Target sequence, a DUF1905 domain-containing protein from Alphaproteobacteria: MSYSFTGRLWRWQGEAPASWIFVTLPGDIAFEIKCQVADRRAWGSVAVEARIGATAWHTSLFPEKAAGSYLLPIKASVRKTENLGDGDEATIELTVKG

Starting binder, a nanobody (VHH): QVQLQESGGGLVQAGDSLRLSCAASGRTSGIYIMGWFRQAPGKEREFVAASFRGTYYADSVKGRFTISRNNAKNTVYLQMNSLKPEDTAVYYCVALALIYDEDGDPVRDYEYWGQGTQVTVSS

The predicted pose of the binder on its target:
């Protein structure tokens, strides 16, 4: 199942081994994904392929219980290639990998 | 590898309290969620509570159970008050640990389970 949306990049302010940047999924897309993977424990990550522009990468959606959504990490090499940083918007295509 | 060891289960009367503990050892760096699931005889395993940037509870235990965490000891606790016969189950500690790429970005997680501790609540 594939999805497309525009999201704003934001910088993680908590503890991390590196400077992390995420996009929060829109609530309707997050709900649909949660339903698709319901027989996999509700709090685990969801494997995806993500794409911004011509740049694709493999990562996971991580649960964000406070917002009832998922966080998508925007990989450092992708941000460099696509010239993206904290506060920018990107159009993202996701494919859930089962 | 992460090992999880539960303790604190037992047999109690309805209305009693119990406190479960779960200590994580081994490669505990990257653990970002710790929590509890339970499985009653003949039922599917169900979520109970989790500690991740906050606390989260199944509706059936809200107001009665409290999860807390000591990050320095990699230990999570489940305080179970006002126990009911319906709470009878094996309680499993679960931890999710992040896996990072070469730049330190998270790419997936891995799930670790304890052996479980029996809680039996008689009426």
């Amino acid at each position: 199942m594939s999805y497309s949306f525009t999201g704003r990049l934001w910088r993680w302010q908590g503890e991390a081994p590196a400077s992390w940047i995420f996009v929060t999924l829109p609530g309707d897309i997050a709900f649909e994904i949660k339903c698709q993977v319901a027989d996999r424990r509700a709090w685990g990550s969801v494997a995806v392929e993500a794409r911004i522009g011509a740049t694709a990468w493999h990562t996971s959606l991580f649960p964000e219980k406070a917002a009832g959504s998922y966080l998508l990490p925007i990989k450092a090499s992708v941000r460099k290639t696509e010239n993206l940083g904290d506060g920018d918007e990107a159009t993202i295509e996701l494919t859930v990998k089962g | 590898q992460v090992q999880l060891q539960e303790s604190g289960g037992g047999l109690v009367q309805a209305g009693d309290s119990l406190r479960l503990s779960c200590a994580a050892s081994g490669r505990t760096s990257g653990i970002y969620i710790m929590g509890w699931f339970r499985q009653a005889p003949g039922k599917e395993r169900e979520f109970v509570a989790a500690s991740f940037r906050g606390t989260y509870y199944a509706d059936s235990v809200k107001g009665r159970f409290t999860i807390s965490r000591n990050n320095a000891k990699n230990t999570v606790y489940l305080q179970m008050n006002s126990l009911k016969p319906e709470d009878t189950a094996v309680y499993y500690c679960v931890a999710l640990a992040l896996i990072y790429d070469e730049d330190g970005d998270p790419v997936r997680d891995y799930e670790y389970w304890g052996q479980g501790t029996q809680v039996t609540v008689s009426s």

The target's site spans strands bearing Trp10, Phe22, Phe62 and Leu71, and loops bearing Trp12, Trp20, Trp43, Lys65 and Lys75. The nanobody meets it with all three CDR loops and some framework. Numbering is sequential along each chain, not by an antibody scheme.

All structures here are computer models, and all binding effects are predicted from them rather than measured. Each mutant is made from, and compared with, the template: the best design so far.

## Position 111

The binder's CDR3 residue Glu111 forms a salt bridge with target Arg41. What does p.Glu111Ala do?

The change is predicted to be advantageous, and the mutant becomes the template. Ala111 has no lasting contact with the target, so the contacts don't explain the gain. An exposed salt bridge may be worth little, since water competes for both charges.

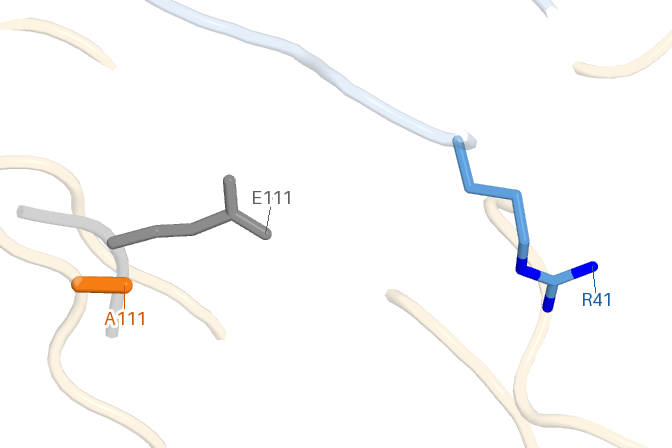
Close-up of p.Glu111Ala beside target Arg41, with the old side chain gray, the new one orange and target residues blue. The close-ups each come from a single predicted structure, whose polar contacts are dashed; some don't hold up in repeat predictions, and the text doesn't count them.

## Position 100

Tyr100 in CDR3 lies against target Pro17 and Trp20. How does p.Tyr100Phe fare?

It is predicted to be tolerated, and the template stays. Phe100 keeps the Trp20 contact but not the one with Pro17, while binder Glu102 gains a salt bridge to target Lys75. The hydroxyl appears dispensable.

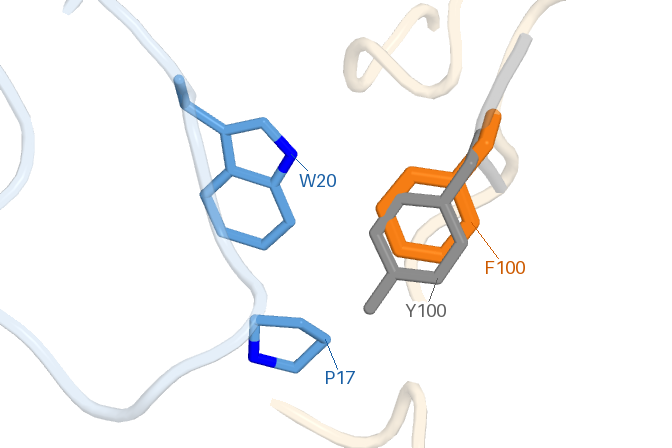
Close-up of p.Tyr100Phe with target Pro17 and Trp20.

## Position 32

CDR1's Tyr32 only grazes target Gly44, Ser45, Phe62 and Pro63. What follows from p.Tyr32Met?

Binding is predicted to diminish sharply. The mutant cannot be placed reliably on the target. Such light contacts hardly explain this, though the rigid ring may support the binder's loops in a way flexible methionine cannot.

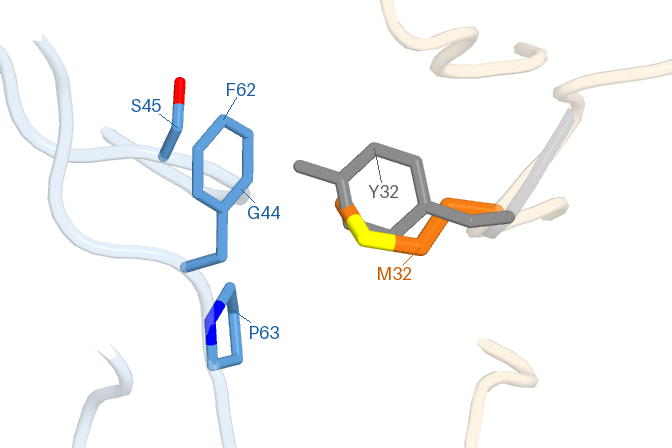
The p.Tyr32Met mutant overlaid on the template's pose, with target Gly44, Ser45, Phe62 and Pro63.

## Position 101

Asp101 in CDR3 pairs with target Lys75 in a salt bridge. What is the effect of p.Asp101Leu?

This change is predicted to be severely damaging, and no dependable binding pose emerges. Leucine cannot complement the lysine's charge, and it may also unsettle a loop shaped by aspartate's hydrogen bonds.

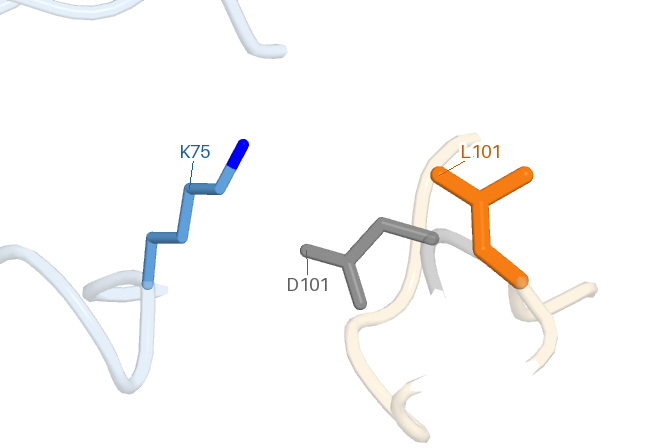
Close-up of p.Asp101Leu with target Lys75.

## Positions 52, 100 and 105

CDR2's Phe52 brushes target Pro63 and Glu64. In CDR3, Tyr100 rests on target Pro17 and Trp20, while Asp105 touches Lys75 and hydrogen-bonds to the Ala76 backbone. How does p.Phe52Thr/p.Tyr100Gly/p.Asp105Ser compare?

Together the changes are predicted to diminish binding. All three new residues make only faint contact. The pose shifts, and CDR3 loses its salt bridge to target Lys75 and backbone hydrogen bonds with Trp20 and Ser60. Smaller side chains probably leave the site underfilled, but no single change can be blamed.

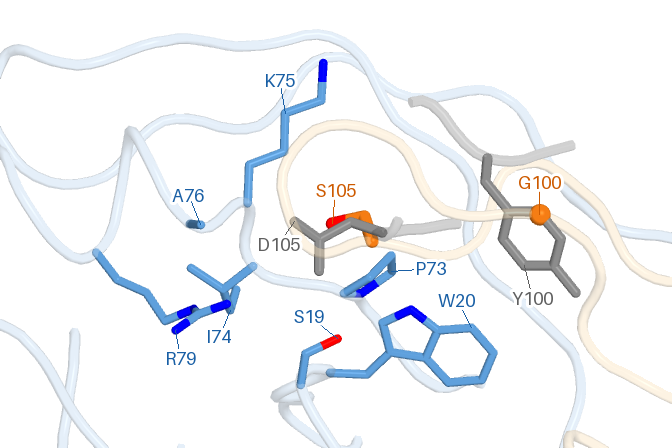
Close-up of p.Tyr100Gly/p.Asp105Ser with target residues including Trp20, Pro73, Lys75 and Ala76.

## Position 106

Pro106 in CDR3 nestles among target Trp20, Phe22, Phe62 and Pro73. What happens with p.Pro106Gly?

A large loss of binding is predicted, and the mutant's placement becomes uncertain. Proline's ring both fills this hydrophobic hollow and stiffens the loop, and glycine probably gives up both benefits.

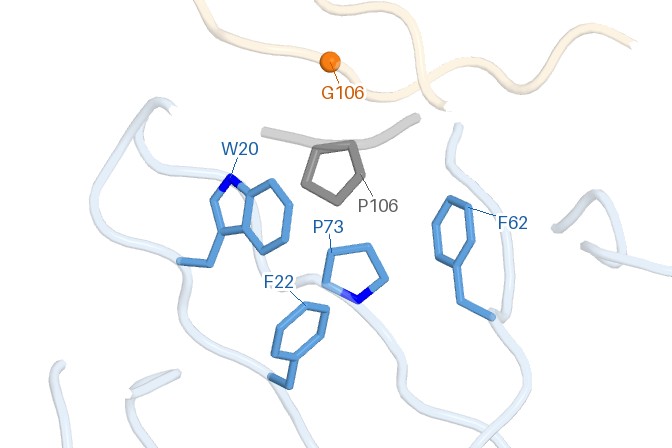
The p.Pro106Gly mutant overlaid on the template's pose, with target Trp20, Phe22, Phe62 and Pro73.

## Position 96

Leu96 in CDR3 leans on target Trp43. What comes of p.Leu96Ile?

The swap is predicted to be highly damaging, with no trustworthy model of the complex. Isoleucine has leucine's size but branches closer to the backbone, which may distort the base of CDR3 or the fit against the tryptophan.

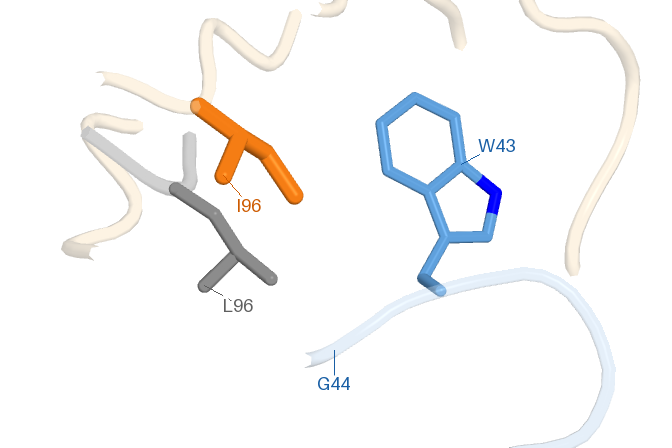
Close-up of p.Leu96Ile with target Trp43 and Gly44.

## Position 32 again

The binder's Tyr32 skims target Gly44, Ser45, Phe62 and Pro63. How does p.Tyr32Leu perform?

Leucine is predicted to diminish binding. In a shifted pose, Leu32 meets target Trp12 and Leu71, as does binder Phe52, while binder Val107 loses its backbone hydrogen bond with target Ser60. Both leucine and methionine fall short, suggesting that hydrophobicity alone cannot replace tyrosine's ring and hydroxyl.

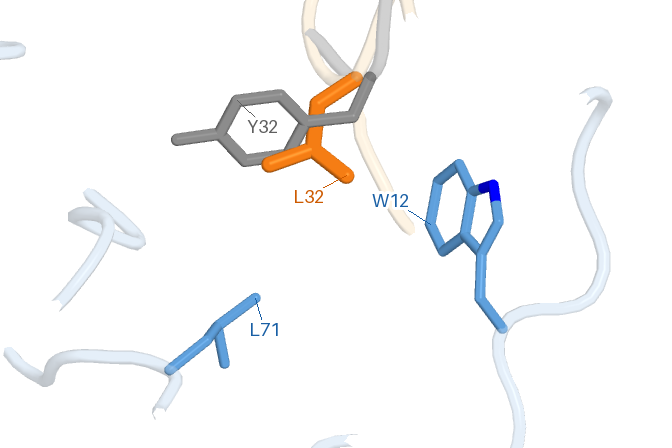
Close-up of p.Tyr32Leu with target Trp12 and Leu71, the template overlaid on the mutant's pose.

## Positions 33, 104 and 109

CDR1's Ile33 contacts target Trp43. In CDR3, the Gly104 backbone hydrogen-bonds to target Trp20, and Asp109 hydrogen-bonds to target Ser45. What does p.Ile33Glu/p.Gly104Phe/p.Asp109Gln bring?

The trio is predicted to boost binding and becomes the template. The pose shifts: Glu33 lies along target Glu64, Lys65 and Ala66, hydrogen-bonding to the backbone of the last two. Phe104 keeps the Trp20 bond and covers target Pro17 and Ala18, while Gln109 meets target Phe62 and Pro63. Binder Tyr32 now engages target Trp12 and Pro63, though Asp101 loses its salt bridge. New backbone bonds and buried surface plausibly outweigh the losses, but the credit cannot be divided.

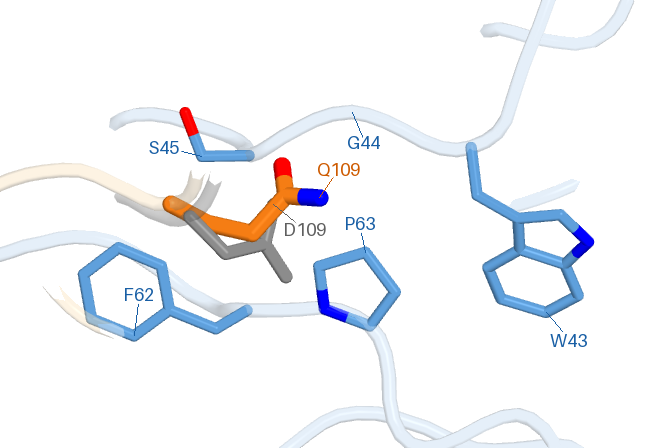
Close-up of p.Asp109Gln with target Trp43, Ser45, Phe62 and Pro63, the earlier binder overlaid on the mutant's pose.

## Positions 30, 100 and 106

CDR1's Gly30 lightly touches target Trp12 and Glu15. Binder Tyr100 contacts target Pro17 and Trp20, and Pro106 fills the hydrophobic hollow. What results from p.Gly30Arg/p.Tyr100Phe/p.Pro106Trp?

This set is predicted to be damaging. Arg30 only grazes target Trp12, Phe100 keeps Trp20, and Trp106 finds no stable contact. Binder Phe104 leaves target Pro17 and Ala18 for the hollow. Tryptophan may be too large to enter it, although this mutant does not isolate that change.

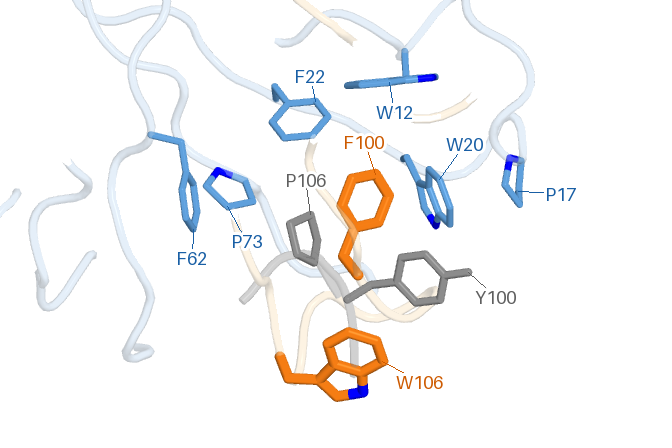
Close-up of p.Tyr100Phe/p.Pro106Trp with target Pro17, Trp20, Phe22, Phe62 and Pro73.

## Position 98

Leu98 in CDR3 sits against target Trp20, Phe22 and Phe62. Where does p.Leu98Ile lead?

Binding is predicted to diminish. Ile98 reaches the same aromatic residues, but binder Tyr32 loosens against target Pro63, and Glu33 against Ala66. The different branching may nudge the binder enough to disturb CDR1's fit.

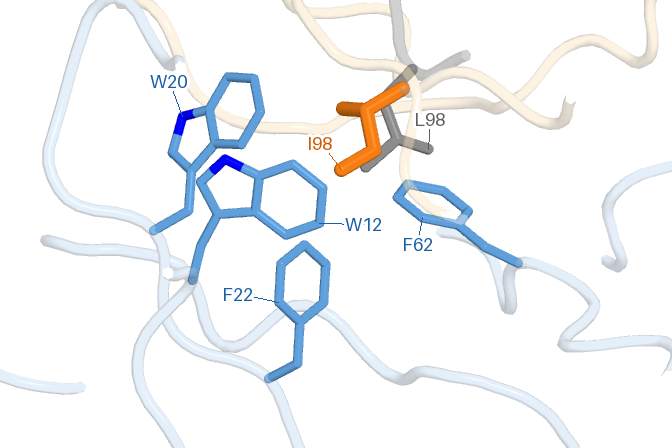
Close-up of p.Leu98Ile with target Trp12, Trp20, Phe22 and Phe62.

## Positions 31, 33 and 106

In CDR1, Ile31 brushes target Trp12 and Glu33 hydrogen-bonds to the backbone of target Lys65 and Ala66. CDR3's Pro106 occupies the hollow. How does p.Ile31Tyr/p.Glu33Gln/p.Pro106Thr fare?

The combination is predicted to be very damaging, and the models yield no convincing pose. Glutamine lacks glutamate's charge and threonine brings a hydroxyl to a hydrophobic spot. Either could be responsible, as could the added bulk at 31.

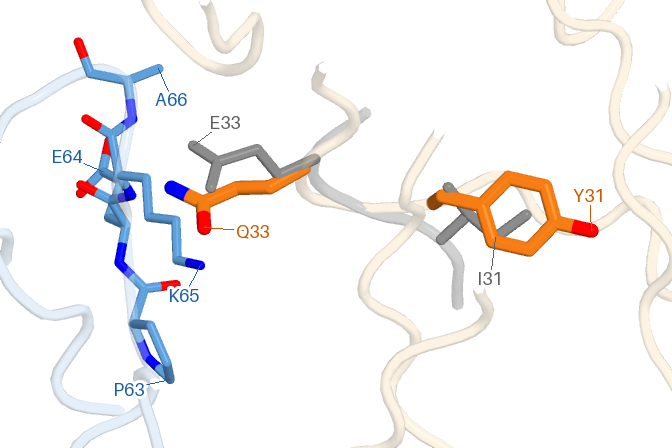
The p.Ile31Tyr/p.Glu33Gln changes overlaid on the template's pose, with target Pro63, Glu64, Lys65 and Ala66.

## Position 52

CDR2's Phe52 now presses against target Trp10, Trp12, Glu64 and Leu71. What does p.Phe52Ile do?

It is predicted to diminish binding greatly, leaving the mutant's position in doubt. A broad, flat ring seems to suit this tryptophan-lined patch better than a shorter, branched side chain.

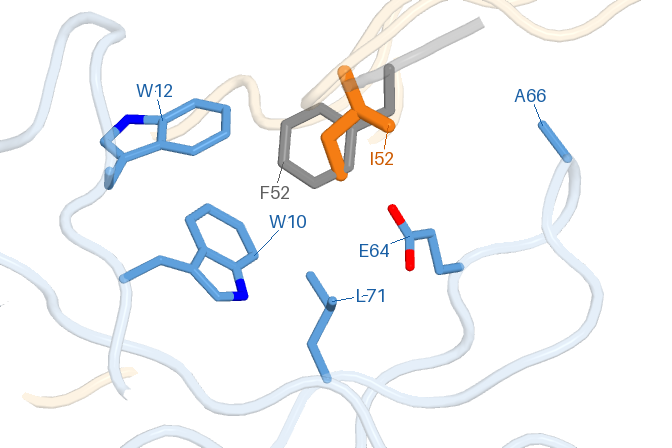
Close-up of p.Phe52Ile with target Trp10, Trp12, Glu64 and Leu71.

## Position 50

Ala50 in CDR2 contacts target Lys65 and Ala66. What is the effect of p.Ala50Val?

Valine is predicted to boost binding, and this mutant becomes the template. Val50 keeps the same partners, and its extra methyl groups probably fit more snugly against them. Elsewhere, binder Asp105 gains a salt bridge with target Lys75, while Glu33 loosens against Ala66 but retains its hydrogen bonds.

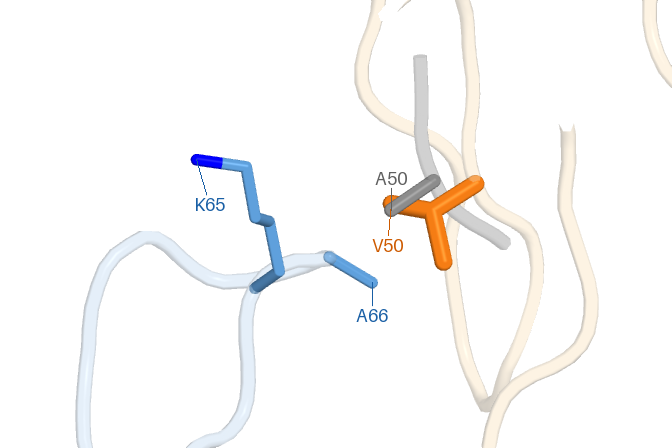
Close-up of p.Ala50Val with target Lys65 and Ala66.

## Position 29

CDR1's Ser29 skims target Glu15, Ala16 and Pro17. What happens with p.Ser29Phe?

The change is predicted to be strongly damaging. Phe29 does rest against target Glu15, and the contacts don't account for the loss. A large hydrophobic ring may be ill suited to this position beside an acidic residue.

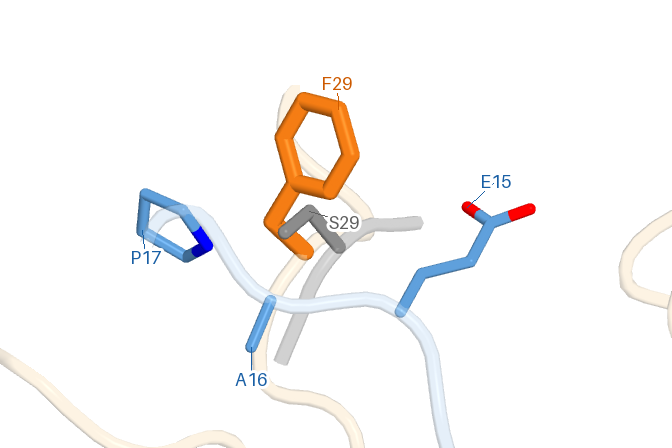
Close-up of p.Ser29Phe with target Glu15, Ala16 and Pro17.

## Positions 106, 109 and 110

In CDR3, Pro106 fills the hollow and Tyr110 has no lasting target contact. Gln109 touches target Trp43, Phe62 and Pro63 and hydrogen-bonds to the Trp43 backbone. How does p.Pro106Leu/p.Gln109Trp/p.Tyr110Asp compare?

Binding is predicted to diminish steeply. Leu106 retains proline's partners, Trp109 spreads onto target Gly44 and Ser45 without the hydrogen bond, and Asp110 stays clear of the target. Binder Gly30 loses a backbone bond with target Glu15, Phe47 leaves Lys65, and Leu98 leaves Phe22. Extra bulk or an altered loop shape may pry the interface apart, but the culprit is unclear.

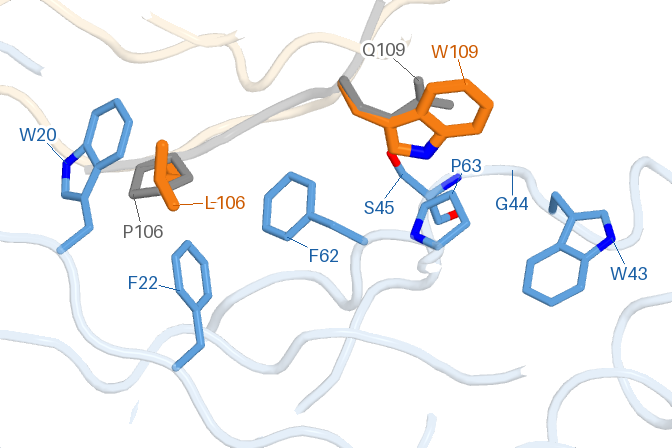
Close-up of p.Pro106Leu/p.Gln109Trp with target Trp20, Phe22, Trp43, Phe62 and Pro73.

## Position 33

The binder's Glu33 lies against target Glu64 and Lys65 and hydrogen-bonds to the backbone of Lys65 and Ala66. What follows from p.Glu33Lys?

The charge reversal is predicted to be severely damaging. The pose shifts, Lys33 merely brushes target Trp43, and CDR1 loses hydrogen bonds to target Glu15 and Pro63 as well. A carboxylate can accept hydrogen bonds from backbone NH groups and lysine cannot, which likely releases this anchor.

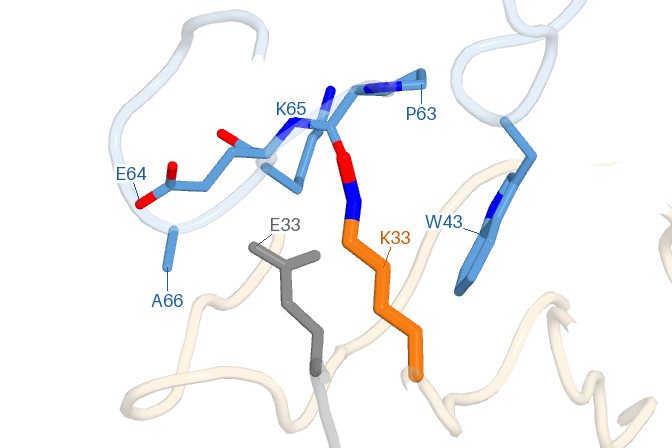
Close-up of p.Glu33Lys with target Trp43, Glu64, Lys65 and Ala66.

## Positions 29, 50 and 56

Binder Ser29 grazes target Glu15, Ala16 and Pro17. In CDR2, Val50 contacts target Lys65 and Ala66, and Tyr56 contacts Ala66. What does p.Ser29Phe/p.Val50Ala/p.Tyr56Val do?

The mutant is predicted to diminish binding, though less than p.Ser29Phe alone. Phe29 now covers target Glu15 through Pro17, Ala50 makes only light contact, and Val56 still reaches Ala66. Smaller CDR2 side chains may leave the binder room to accommodate the ring, but their separate effects are unknown.

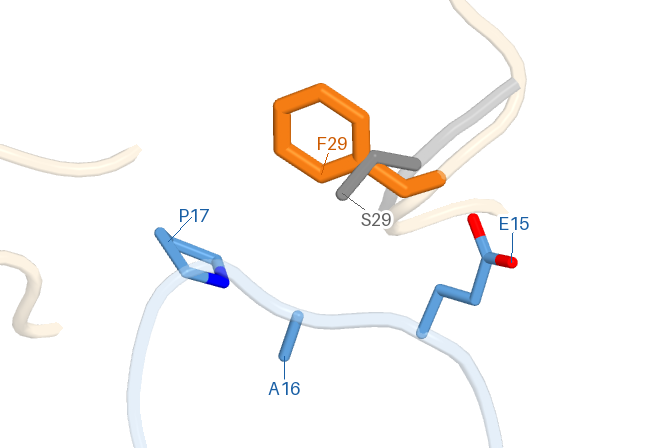
Close-up of p.Ser29Phe with target Glu15, Ala16 and Pro17.

## Position 109

Binder Gln109 hydrogen-bonds to the backbone of target Trp43 and touches that residue, Phe62 and Pro63. How does p.Gln109Ala fare?

Alanine is predicted to be tolerated, and the template stays. Ala109 retains only the contact with target Phe62, so glutamine's hydrogen bond and longer reach seem to add little.

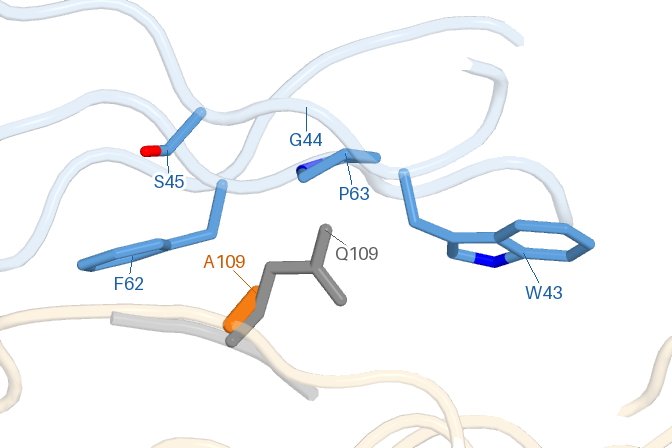
Close-up of p.Gln109Ala with target Trp43, Gly44, Ser45, Phe62 and Pro63.

## The final design

The best design carries p.Ile33Glu/p.Ala50Val/p.Gly104Phe/p.Asp109Gln/p.Glu111Ala. Its interface is modelled with confidence, and it is predicted to bind far better than the starting nanobody.

Final sequence: QVQLQESGGGLVQAGDSLRLSCAASGRTSGIYEMGWFRQAPGKEREFVAVSFRGTYYADSVKGRFTISRNNAKNTVYLQMNSLKPEDTAVYYCVALALIYDEDFDPVRQYAYWGQGTQVTVSS

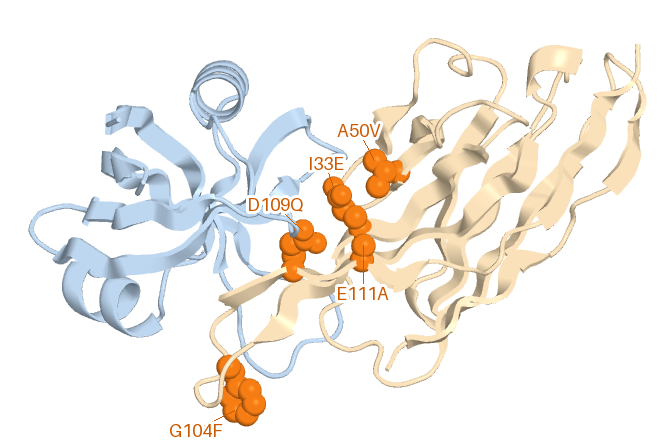
The whole final complex, with the target pale blue, the binder pale orange and side chains that differ from the start as orange spheres.

## What the target wants

The predictions favor close-fitting hydrophobic side chains on two aromatic patches. Binder Pro106 and Leu98 serve the hollow formed by target Trp20, Phe22, Phe62 and Pro73, flanked by Phe104 and either tyrosine or phenylalanine at 100. Binder Phe52 and Tyr32 supply rings for the patch around target Trp10, Trp12 and Leu71.

At the target's Lys65 and Ala66, the models favor glutamate at binder position 33 to hydrogen-bond with the backbone, and valine over alanine at 50. Acidic CDR3 residues appear to suit target Lys75, reached by Asp101 in the earlier pose and Asp105 in the final one. Alanine suffices at 109 and is preferred to glutamate at 111.

The predictions argue against replacing Pro106, losing the rings at 32 or 52, putting lysine at 33 or phenylalanine at 29, and swapping leucine for isoleucine at 98. In the earlier pose, isoleucine at 96 and leucine at 101 are also strongly disfavored.